The target is a bacterial SnoaL-like domain-containing protein: MPPEDIVAGQLAAYNRRDLEQFLSYYADPVRLCSFPSGEELADLSGPAFRPRYQALFESSPNLRATVSSRITLGDIVIDEELVTGFMGDRTIQAVAIYQVGPDKIERVWFVDRGLAARDQRREEQQ

The starting binder is an antibody Fv: VH: QVQLVQSGAEVKKPGASVKVSCKASGYNFLGSFLNWMRQAPGQGLEWMGWILPLFVYIKYADKFQGRVTFTLDTSISTAYMELSRLRSDDTAVYYCARDDNKSRALDYWGQGTLVTVSS VL: DVVMTQSPLSLPVTLGQPASISCRSSQSVLNDKGNNYLHWYLQKPGQSPQLLIYKASNRASGVPDRFSGSGSGTDFTLKISRVEAEDVGVYYCMQSLNEPYTFGQGTKLEIK

Modelled complex:
């Protein structure tokens, strides 16, 4: 199955709040990391992955992620996402980078927007 | 009962960093946004940003971007705010507060942490 | 950034009399679902702020019914029907529709 079809499958499960099908697209264990630091998000990775997404789905009955931009190269998929209904009625804008194995997502990086804004500020100060 | 307990007062010199802790109890720490504010002596309140522990999702106010870092230790339900390259005008009481997801109101506040920056 | 402007900034009131505080935002704080993300806080002397009113008109738990909030969009009012000694402090409005969250300048309520 192409990497982007695996990522699309987990997105569809996410939008249905179907925990078991969502988890079925991920390796066990999966590593979730910050980008560009590469720091592992221990509170989302490994044994934490299921209870965290369970809590999100239970608290977010109108949860919906929409992909505005997708880049695919080899086993890497990069999605720019807009998530509505997050933890009630919040809207979150995110960029997720997926590393996809033969049939499952093995690693995810979430882009740290604090770091990106920090780099812009440094450029403006020059 | 919901409770946010902050670390004690700090005295720092210009150019140093400070790290303030906020220990949460009585609610689902992962499931609520936690906000940081500050209040200079005799002044109003200023929002510094929020963190969502569930996904370690962070928003910093632009004014503090590049100097502030929010971190967590979820094993002890504790959030941290670190402010670097301190200036005398960073002297303030720093607060953490829980964000009620439905209303986006700050419904429970820590007791505040006085940070004094003086040469 | 959404600017929150309070009036008055200083409010001396005779004990037992009504009080009214205005808050105006530079942009609407009403979302597309009809919710006003405008909140009122009281900071009593030497204390942390405490939530009084959320989403313009809803009293927080434990807040006396002499406190009421009204308004929508850009203009909001906090009313105290009969001021008591324990109501002394600084009142802040805050919007949380858009980041950064922003506070009014504060209204210091004092007993004459």
């Amino acid at each position: 199955m192409p990497p982007e079809d695996i990522v699309a499958g987990q997105l569809a499960a996410y939008n249905r709040r179907d925990l078991e099908q969502f988890l079925s697209y991920y390796a066990d264990p999966v590593r979730l990391c910050s980008f560009p630091s590469g720091e592992e998000l221990a509170d989302l990775s490994g044994p934490a992955f299921r209870p965290r997404y369970q809590a999100l789905f239970e608290s977010s009955p109108n949860l919906r992620a929409t992909v505005s931009s997708r880049i695919t190269l080899g086993d890497i998929v990069i999605d720019e996402e807009l998530v509505t209904g997050f933890m009630g009625d919040r809207t979150i804008q995110a960029v997720a980078i997926y590393q996809v194995g033969p049939d499952k997502i093995e690693r995810v990086w979430f882009v740290d927007r604090g770091l990106a804004a920090r780099d812009q500020r440094r450029e403006e100060q020059q | 009962q919901v409770q946010l307990v902050q670390s004690g007062a700090e005295v720092k010199k210009p150019g140093a960093s400070v790290k303030v802790s906020c220990k949460a109890s009585g609610y689902n720490f992962l499931g609520s946004f936690l906000n940081w504010m500050r209040q200079a002596p005799g002044q109003g309140l200023e929002w510094m940003g929020w963190i969502l522990p569930l996904f370690v999702y962070i928003k910093y106010a632009d004014k503090f971007q590049g100097r502030v870092t929010f971190t967590l230790d979820t094993s002890i339900s504790t959030a941290y705010m670190e402010l670097s390259r301190l200036r005398s005008d960073d002297t303030a009481v720093y607060y953490c507060a829980r964000d009620d997801n439905k209303s986006r109101a700050l419904d429970y506040w820590g007791q505040g942490t006085l940070v004094t920056v003086s040469s | 950034d959404v600017v929150m402007t309070q009036s008055p900034l200083s409010l001396p009131v005779t004990l037992g009399q009504p009080a009214s505080i205005s808050c105006r935002s530079s942009q609407s704080v009403l979302n597309d679902k009809g919710n006003n993300y405008l909140h009122w806080y009281l900071q009593k002397p030497g204390q942390s702020p405490q939530l009084l009113i959320y989403k313009a008109s809803n009293r927080a738990s434990g807040v006396p019914d002499r406190f009421s909030g009204s308004g929508s969009g850009t203009d909001f009012t906090l009313k105290i029907s009969r001021v008591e000694a324990e109501d002394v402090g600084v009142y802040y409005c805050m919007q949380s529709l858009n980041e950064p969250y922003t506070f009014g300048q504060g209204t210091k309520l004092e007993i004459k």

Binder residues carry HC (heavy chain) or LC (light chain), and residues without a prefix are the target's. Numbering is sequential along each chain, following no antibody scheme.

The site includes a hydrophobic patch (Leu44, Leu56, Phe86, Met87), a helix bearing Arg52, and the charged neighbours Asp89 and Arg90. Nothing here is measured in a lab: structures and outcomes alike are computed. Each design is built on and compared with the reference, the best design so far.

## Design 1: HC L30D + HC D99P

HC Leu30 rests against Arg52, and HC Asp99 forms a salt bridge with Arg90. Does HC L30D + HC D99P give a stronger binder, a weaker binder, or no change? A far weaker binder is predicted, and the start remains the reference.

The antibody cannot be placed reliably, so there are no new contacts to read. Losing the salt bridge may matter, but either replacement could be responsible.

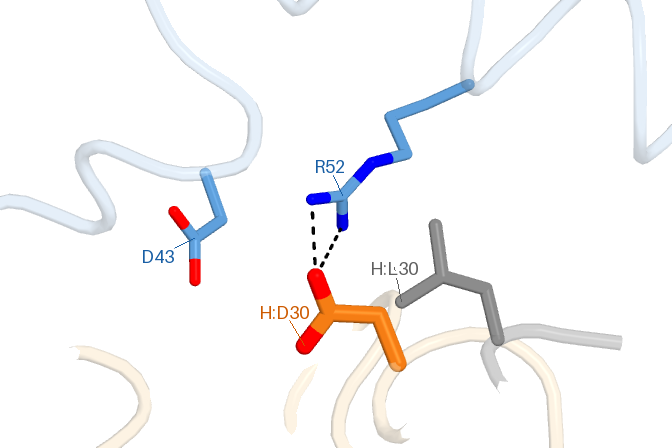
HC L30D is shown near Arg52 and Asp43, with the old side chain gray, the new one orange and target residues blue. Only one of the repeated predictions is pictured each time, with dashes for its possible hydrogen bonds; the text goes by what most predictions agree on, which may be fewer bonds.

## Design 2: LC L97G

LC Leu97 has no lasting contact with the target. What is the impact of LC L97G on binding strength? Predicted strength is essentially unaffected, and the reference stands. Glycine makes no steady contact either, so this side chain probably contributes little.

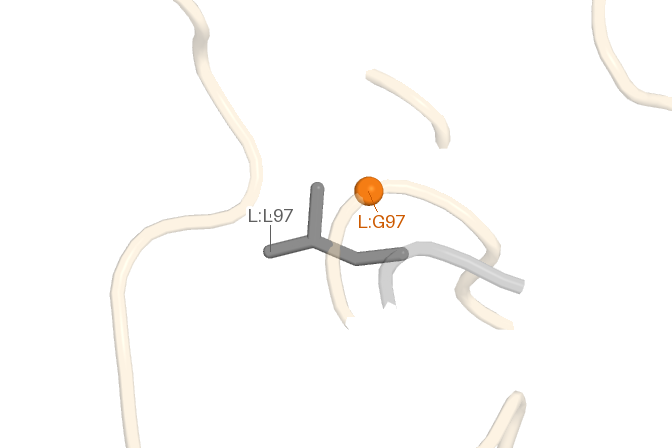
LC L97G is shown with no target residue close enough to draw.

## Design 3: HC G31A

HC Gly31 only grazes Met87. What happens to binding with HC G31A? It is predicted to go up, and this becomes the reference.

Alanine brushes Ala55, Ser59 and Met87, the antibody shifts, and the HC Pro53 backbone gains a hydrogen bond to Arg52. The added methyl may fill a small gap or steady a flexible loop.

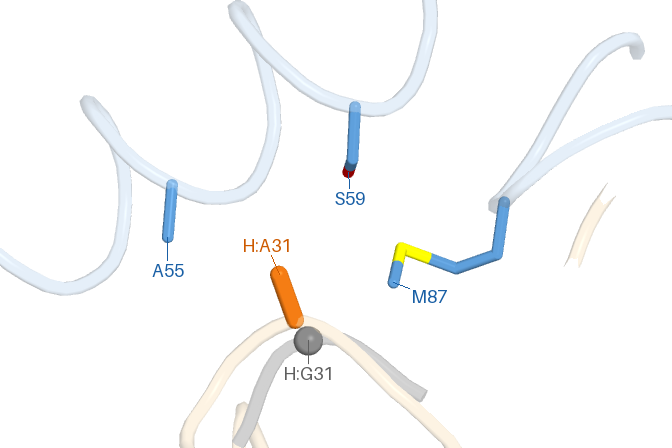
HC G31A is shown with Ala55, Ser59 and Met87.

## Design 4: LC N31S

LC Asn31 hydrogen-bonds to Asp89. Would you call LC N31S a gain or a loss? The prediction is a wash, so asparagine stays.

The shorter serine scarcely reaches Asp89. The bond seems dispensable, perhaps because LC Tyr37 also holds that carboxylate.

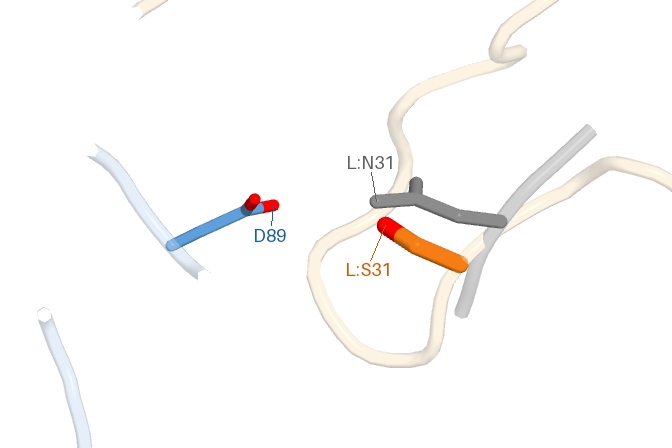
LC N31S is shown beside Asp89.

## Design 5: HC L54M

HC Leu54 lies against Arg52 and Leu56, with a backbone hydrogen bond to Arg52. True or false: HC L54M weakens binding? False; predicted binding barely shifts, and leucine stays.

Methionine keeps those contacts and adds Ala55 and Met87. HC Leu30 gains Pro51 and HC Val56 gains Asp43, while HC Pro53 loses its bond to Arg52. Either hydrophobic side chain apparently serves.

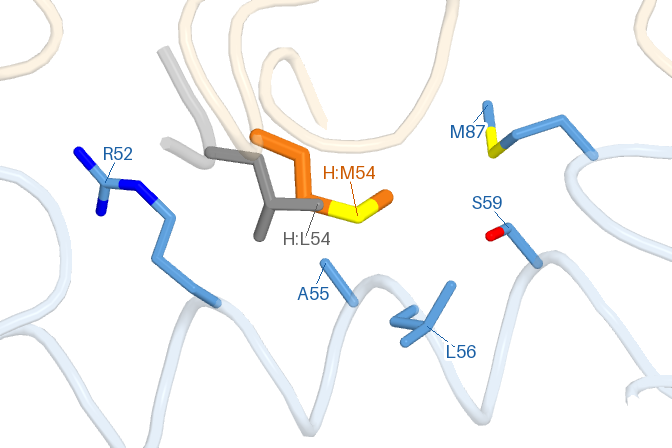
HC L54M is shown among Arg52, Ala55, Leu56, Ser59 and Met87.

## Design 6: HC Y57S

HC Tyr57 touches Ile92 in the starting design but has no steady partner in the reference. Is HC Y57S stronger, weaker, or unchanged? Far weaker, by prediction, so it is dropped.

Serine finds no partner either. The antibody moves, HC Phe33 and HC Leu52 lose Met87, and HC Pro53 loses its bond to Arg52. Direct contacts at the replaced position do not explain this; the ring may help position its neighbours.

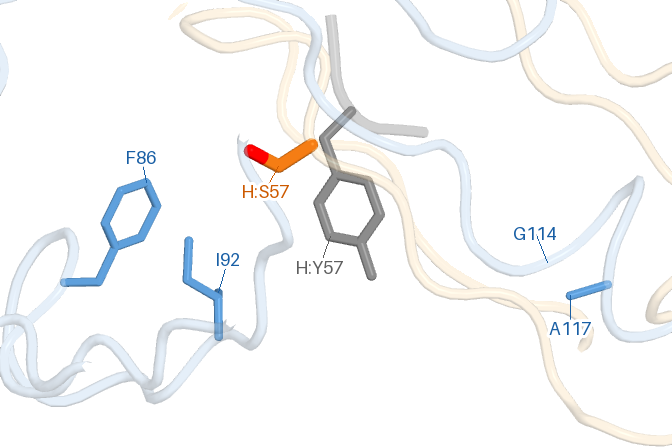
HC Y57S is shown with Phe86, Ile92, Gly114 and Ala117.

## Design 7: HC S32W

HC Ser32 lightly touches Met87. How does HC S32W affect binding strength? Computed strength decreases, and the reference holds.

Tryptophan also just skims Met87, and the antibody repositions. The contacts give no clear reason, though so large a ring may disturb the loop.

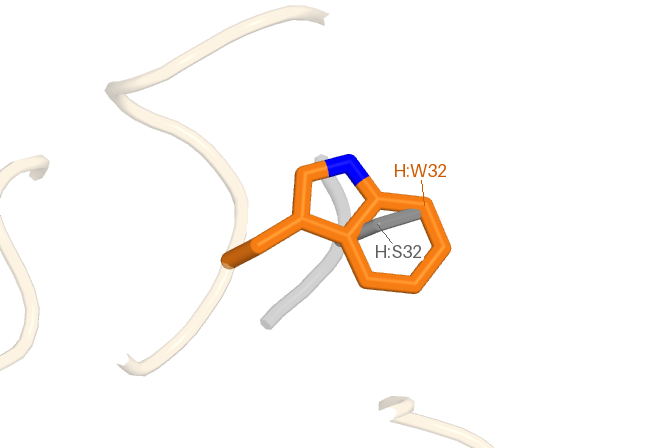
HC S32W is shown with no target residue within drawing range.

## Design 8: HC D99P + LC Y37E

HC Asp99 pairs with Arg90, and LC Tyr37 hydrogen-bonds to Asp89. What happens to binding with HC D99P + LC Y37E? It is expected to go down, so neither is kept.

Proline loses the salt bridge, glutamate brings negative charge beside Asp89, and LC Asn31 loses its bond to that residue. Lost attraction and new repulsion are both plausible causes, and this design cannot separate them.

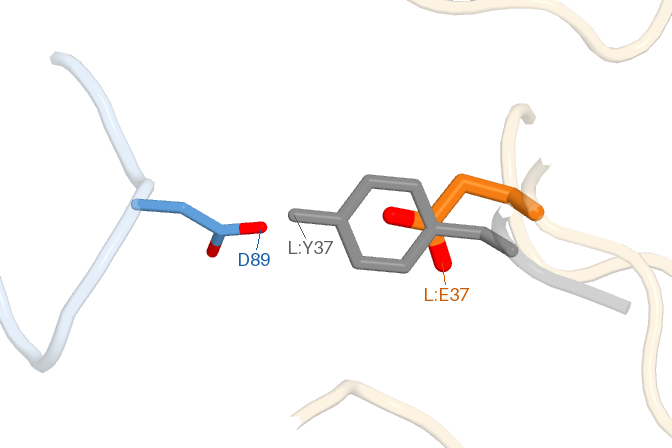
LC Y37E is shown beside Asp89.

## Design 9: HC D99E

HC Asp99 still bridges to Arg90. In your view, is HC D99E a gain or a loss? A predicted gain, and it becomes the reference.

Glutamate keeps the bridge as the antibody resettles. HC Leu54 gains Phe86, while HC Pro53 gives up its bond to Arg52. The extra methylene may let the charge pair coexist with better hydrophobic packing.

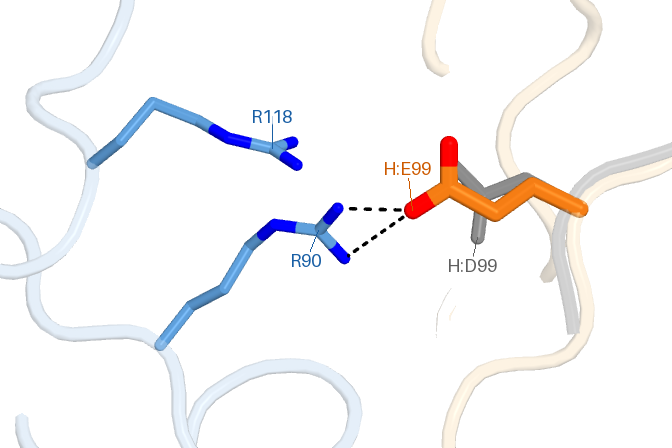
HC D99E is shown with Arg90 and Arg118.

## Design 10: HC F55G

HC Phe55 nestles against Leu44, Leu56 and Phe86. True or false: HC F55G makes a weaker binder? False; modelled binding hardly moves, and the reference is unchanged.

Glycine merely grazes Asp43 and Arg118. The antibody shifts and regains the bond from HC Pro53 to Arg52, which may partly offset the missing ring.

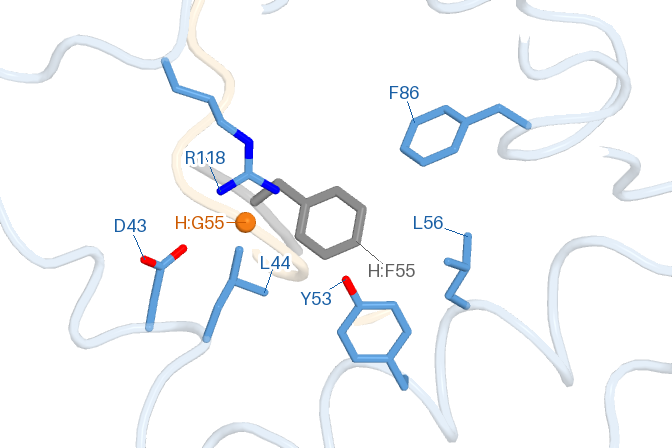
HC F55G is shown with Asp43, Leu44, Tyr53, Leu56, Phe86 and Arg118.

## Design 11: HC E99K

HC Glu99 forms a salt bridge with Arg90. Where does HC E99K belong: stronger, weaker, or no change? It is predicted weaker, so glutamate stays.

Lysine sets a positive charge near Arg90, and HC Arg104 stops packing against that residue. Repulsion replacing attraction is the likely reason.

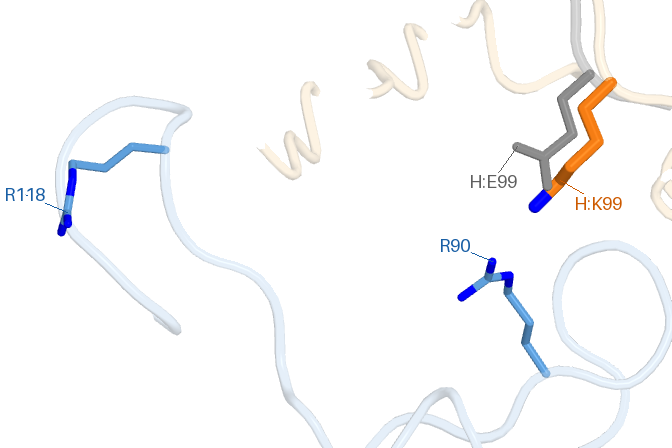
HC E99K is shown with Arg90 and Arg118.

## Design 12: HC L30Q + LC S96W

HC Leu30 leans on Arg52 and Ala55, while LC Ser96 has no steady target contact. What does HC L30Q + LC S96W do to binding strength? Predicted strength falls sharply, and both are discarded.

Glutamine touches and hydrogen-bonds to Arg52 but loses Ala55; tryptophan gains no stable partner. As the antibody shifts, HC Phe33 loses Met87, HC Leu54 loses Phe86, and LC Asn31 loses its bond to Asp89. Either replacement might drive the disruption.

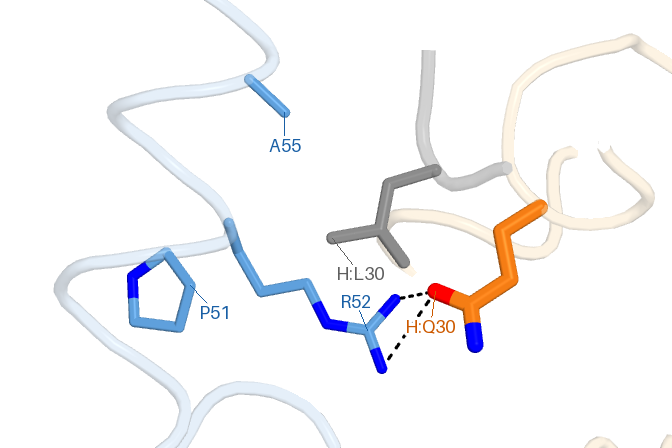
HC L30Q is shown with Pro51, Arg52 and Ala55.

## Design 13: HC L30Q

HC Leu30 again starts against Arg52 and Ala55. What happens with HC L30Q alone? Predicted binding goes down, and leucine stays.

Glutamine again trades Ala55 for a hydrogen bond to Arg52. In the shifted complex, HC Leu54 swaps Phe86 for Met87, and HC Tyr57 meets Arg113. Leucine's nonpolar fit seems worth more than the new bond. The milder loss suggests that LC S96W adds harm in the previous design, perhaps through crowding.

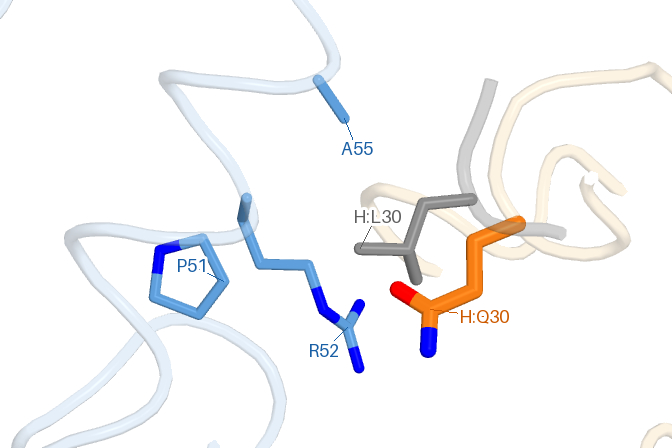
HC L30Q alone is shown with Pro51, Arg52 and Ala55.

## Design 14: HC S32H + HC L34I

HC Ser32 grazes Met87, and HC Leu34 has no lasting target contact. Would you judge HC S32H + HC L34I a gain or a loss? A computed gain, and both enter the reference.

Histidine still only grazes Met87 and isoleucine makes no steady contact, but HC Tyr57 now rests on Gly114. The benefit may be indirect, through loop shape, and neither replacement can be credited alone.

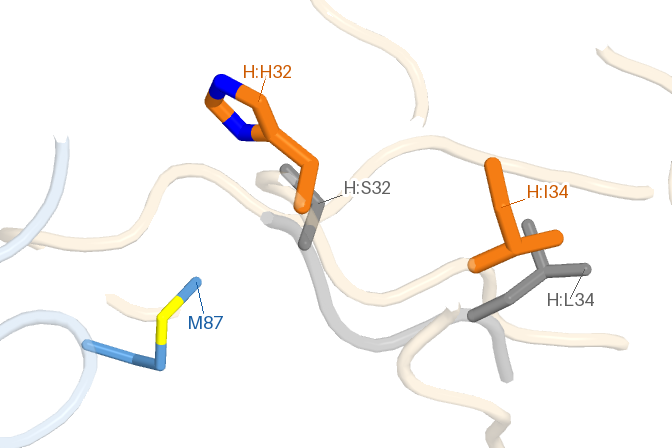
HC S32H + HC L34I is shown with Met87.

## What the target wants

The best design is Design 14, carrying HC G31A + HC S32H + HC L34I + HC D99E, and it is predicted to bind far better than the start: VH: QVQLVQSGAEVKKPGASVKVSCKASGYNFLAHFINWMRQAPGQGLEWMGWILPLFVYIKYADKFQGRVTFTLDTSISTAYMELSRLRSDDTAVYYCAREDNKSRALDYWGQGTLVTVSS VL: DVVMTQSPLSLPVTLGQPASISCRSSQSVLNDKGNNYLHWYLQKPGQSPQLLIYKASNRASGVPDRFSGSGSGTDFTLKISRVEAEDVGVYYCMQSLNEPYTFGQGTKLEIK

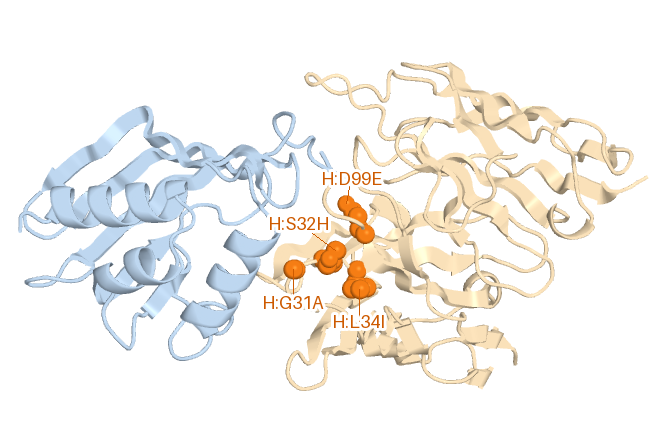
The whole final complex is shown with the target pale blue, the binder pale orange and the changed side chains as orange spheres.

What, then, do the predictions favor? Around Arg52, Ala55, Leu56, Phe86 and Met87, they favor nonpolar cover: HC Leu30, a small HC Ala31, and leucine or methionine at HC 54, alongside the untested HC Phe33 and HC Leu52. HC Tyr57, which finally touches Phe86, Ile92, Gly114 and Leu115, is worth keeping, as is the pair HC His32 and HC Ile34. The ring of HC Phe55 appears dispensable despite its contacts.

At Arg90 they favor an acid at HC 99, with glutamate ahead of aspartate; LC Glu99 and LC Tyr101 also engage that arginine in the final model. Asp89 takes a salt bridge from HC Arg104 and hydrogen bonds from LC Tyr37 and the replaceable LC Asn31.

The predictions disfavor lysine at HC 99, glutamine at HC 30, serine at HC 57, and tryptophan at HC 32 and probably LC 96. Proline at HC 99 and acids at HC 30 or LC 37 are suspect too, though they are seen only in combination.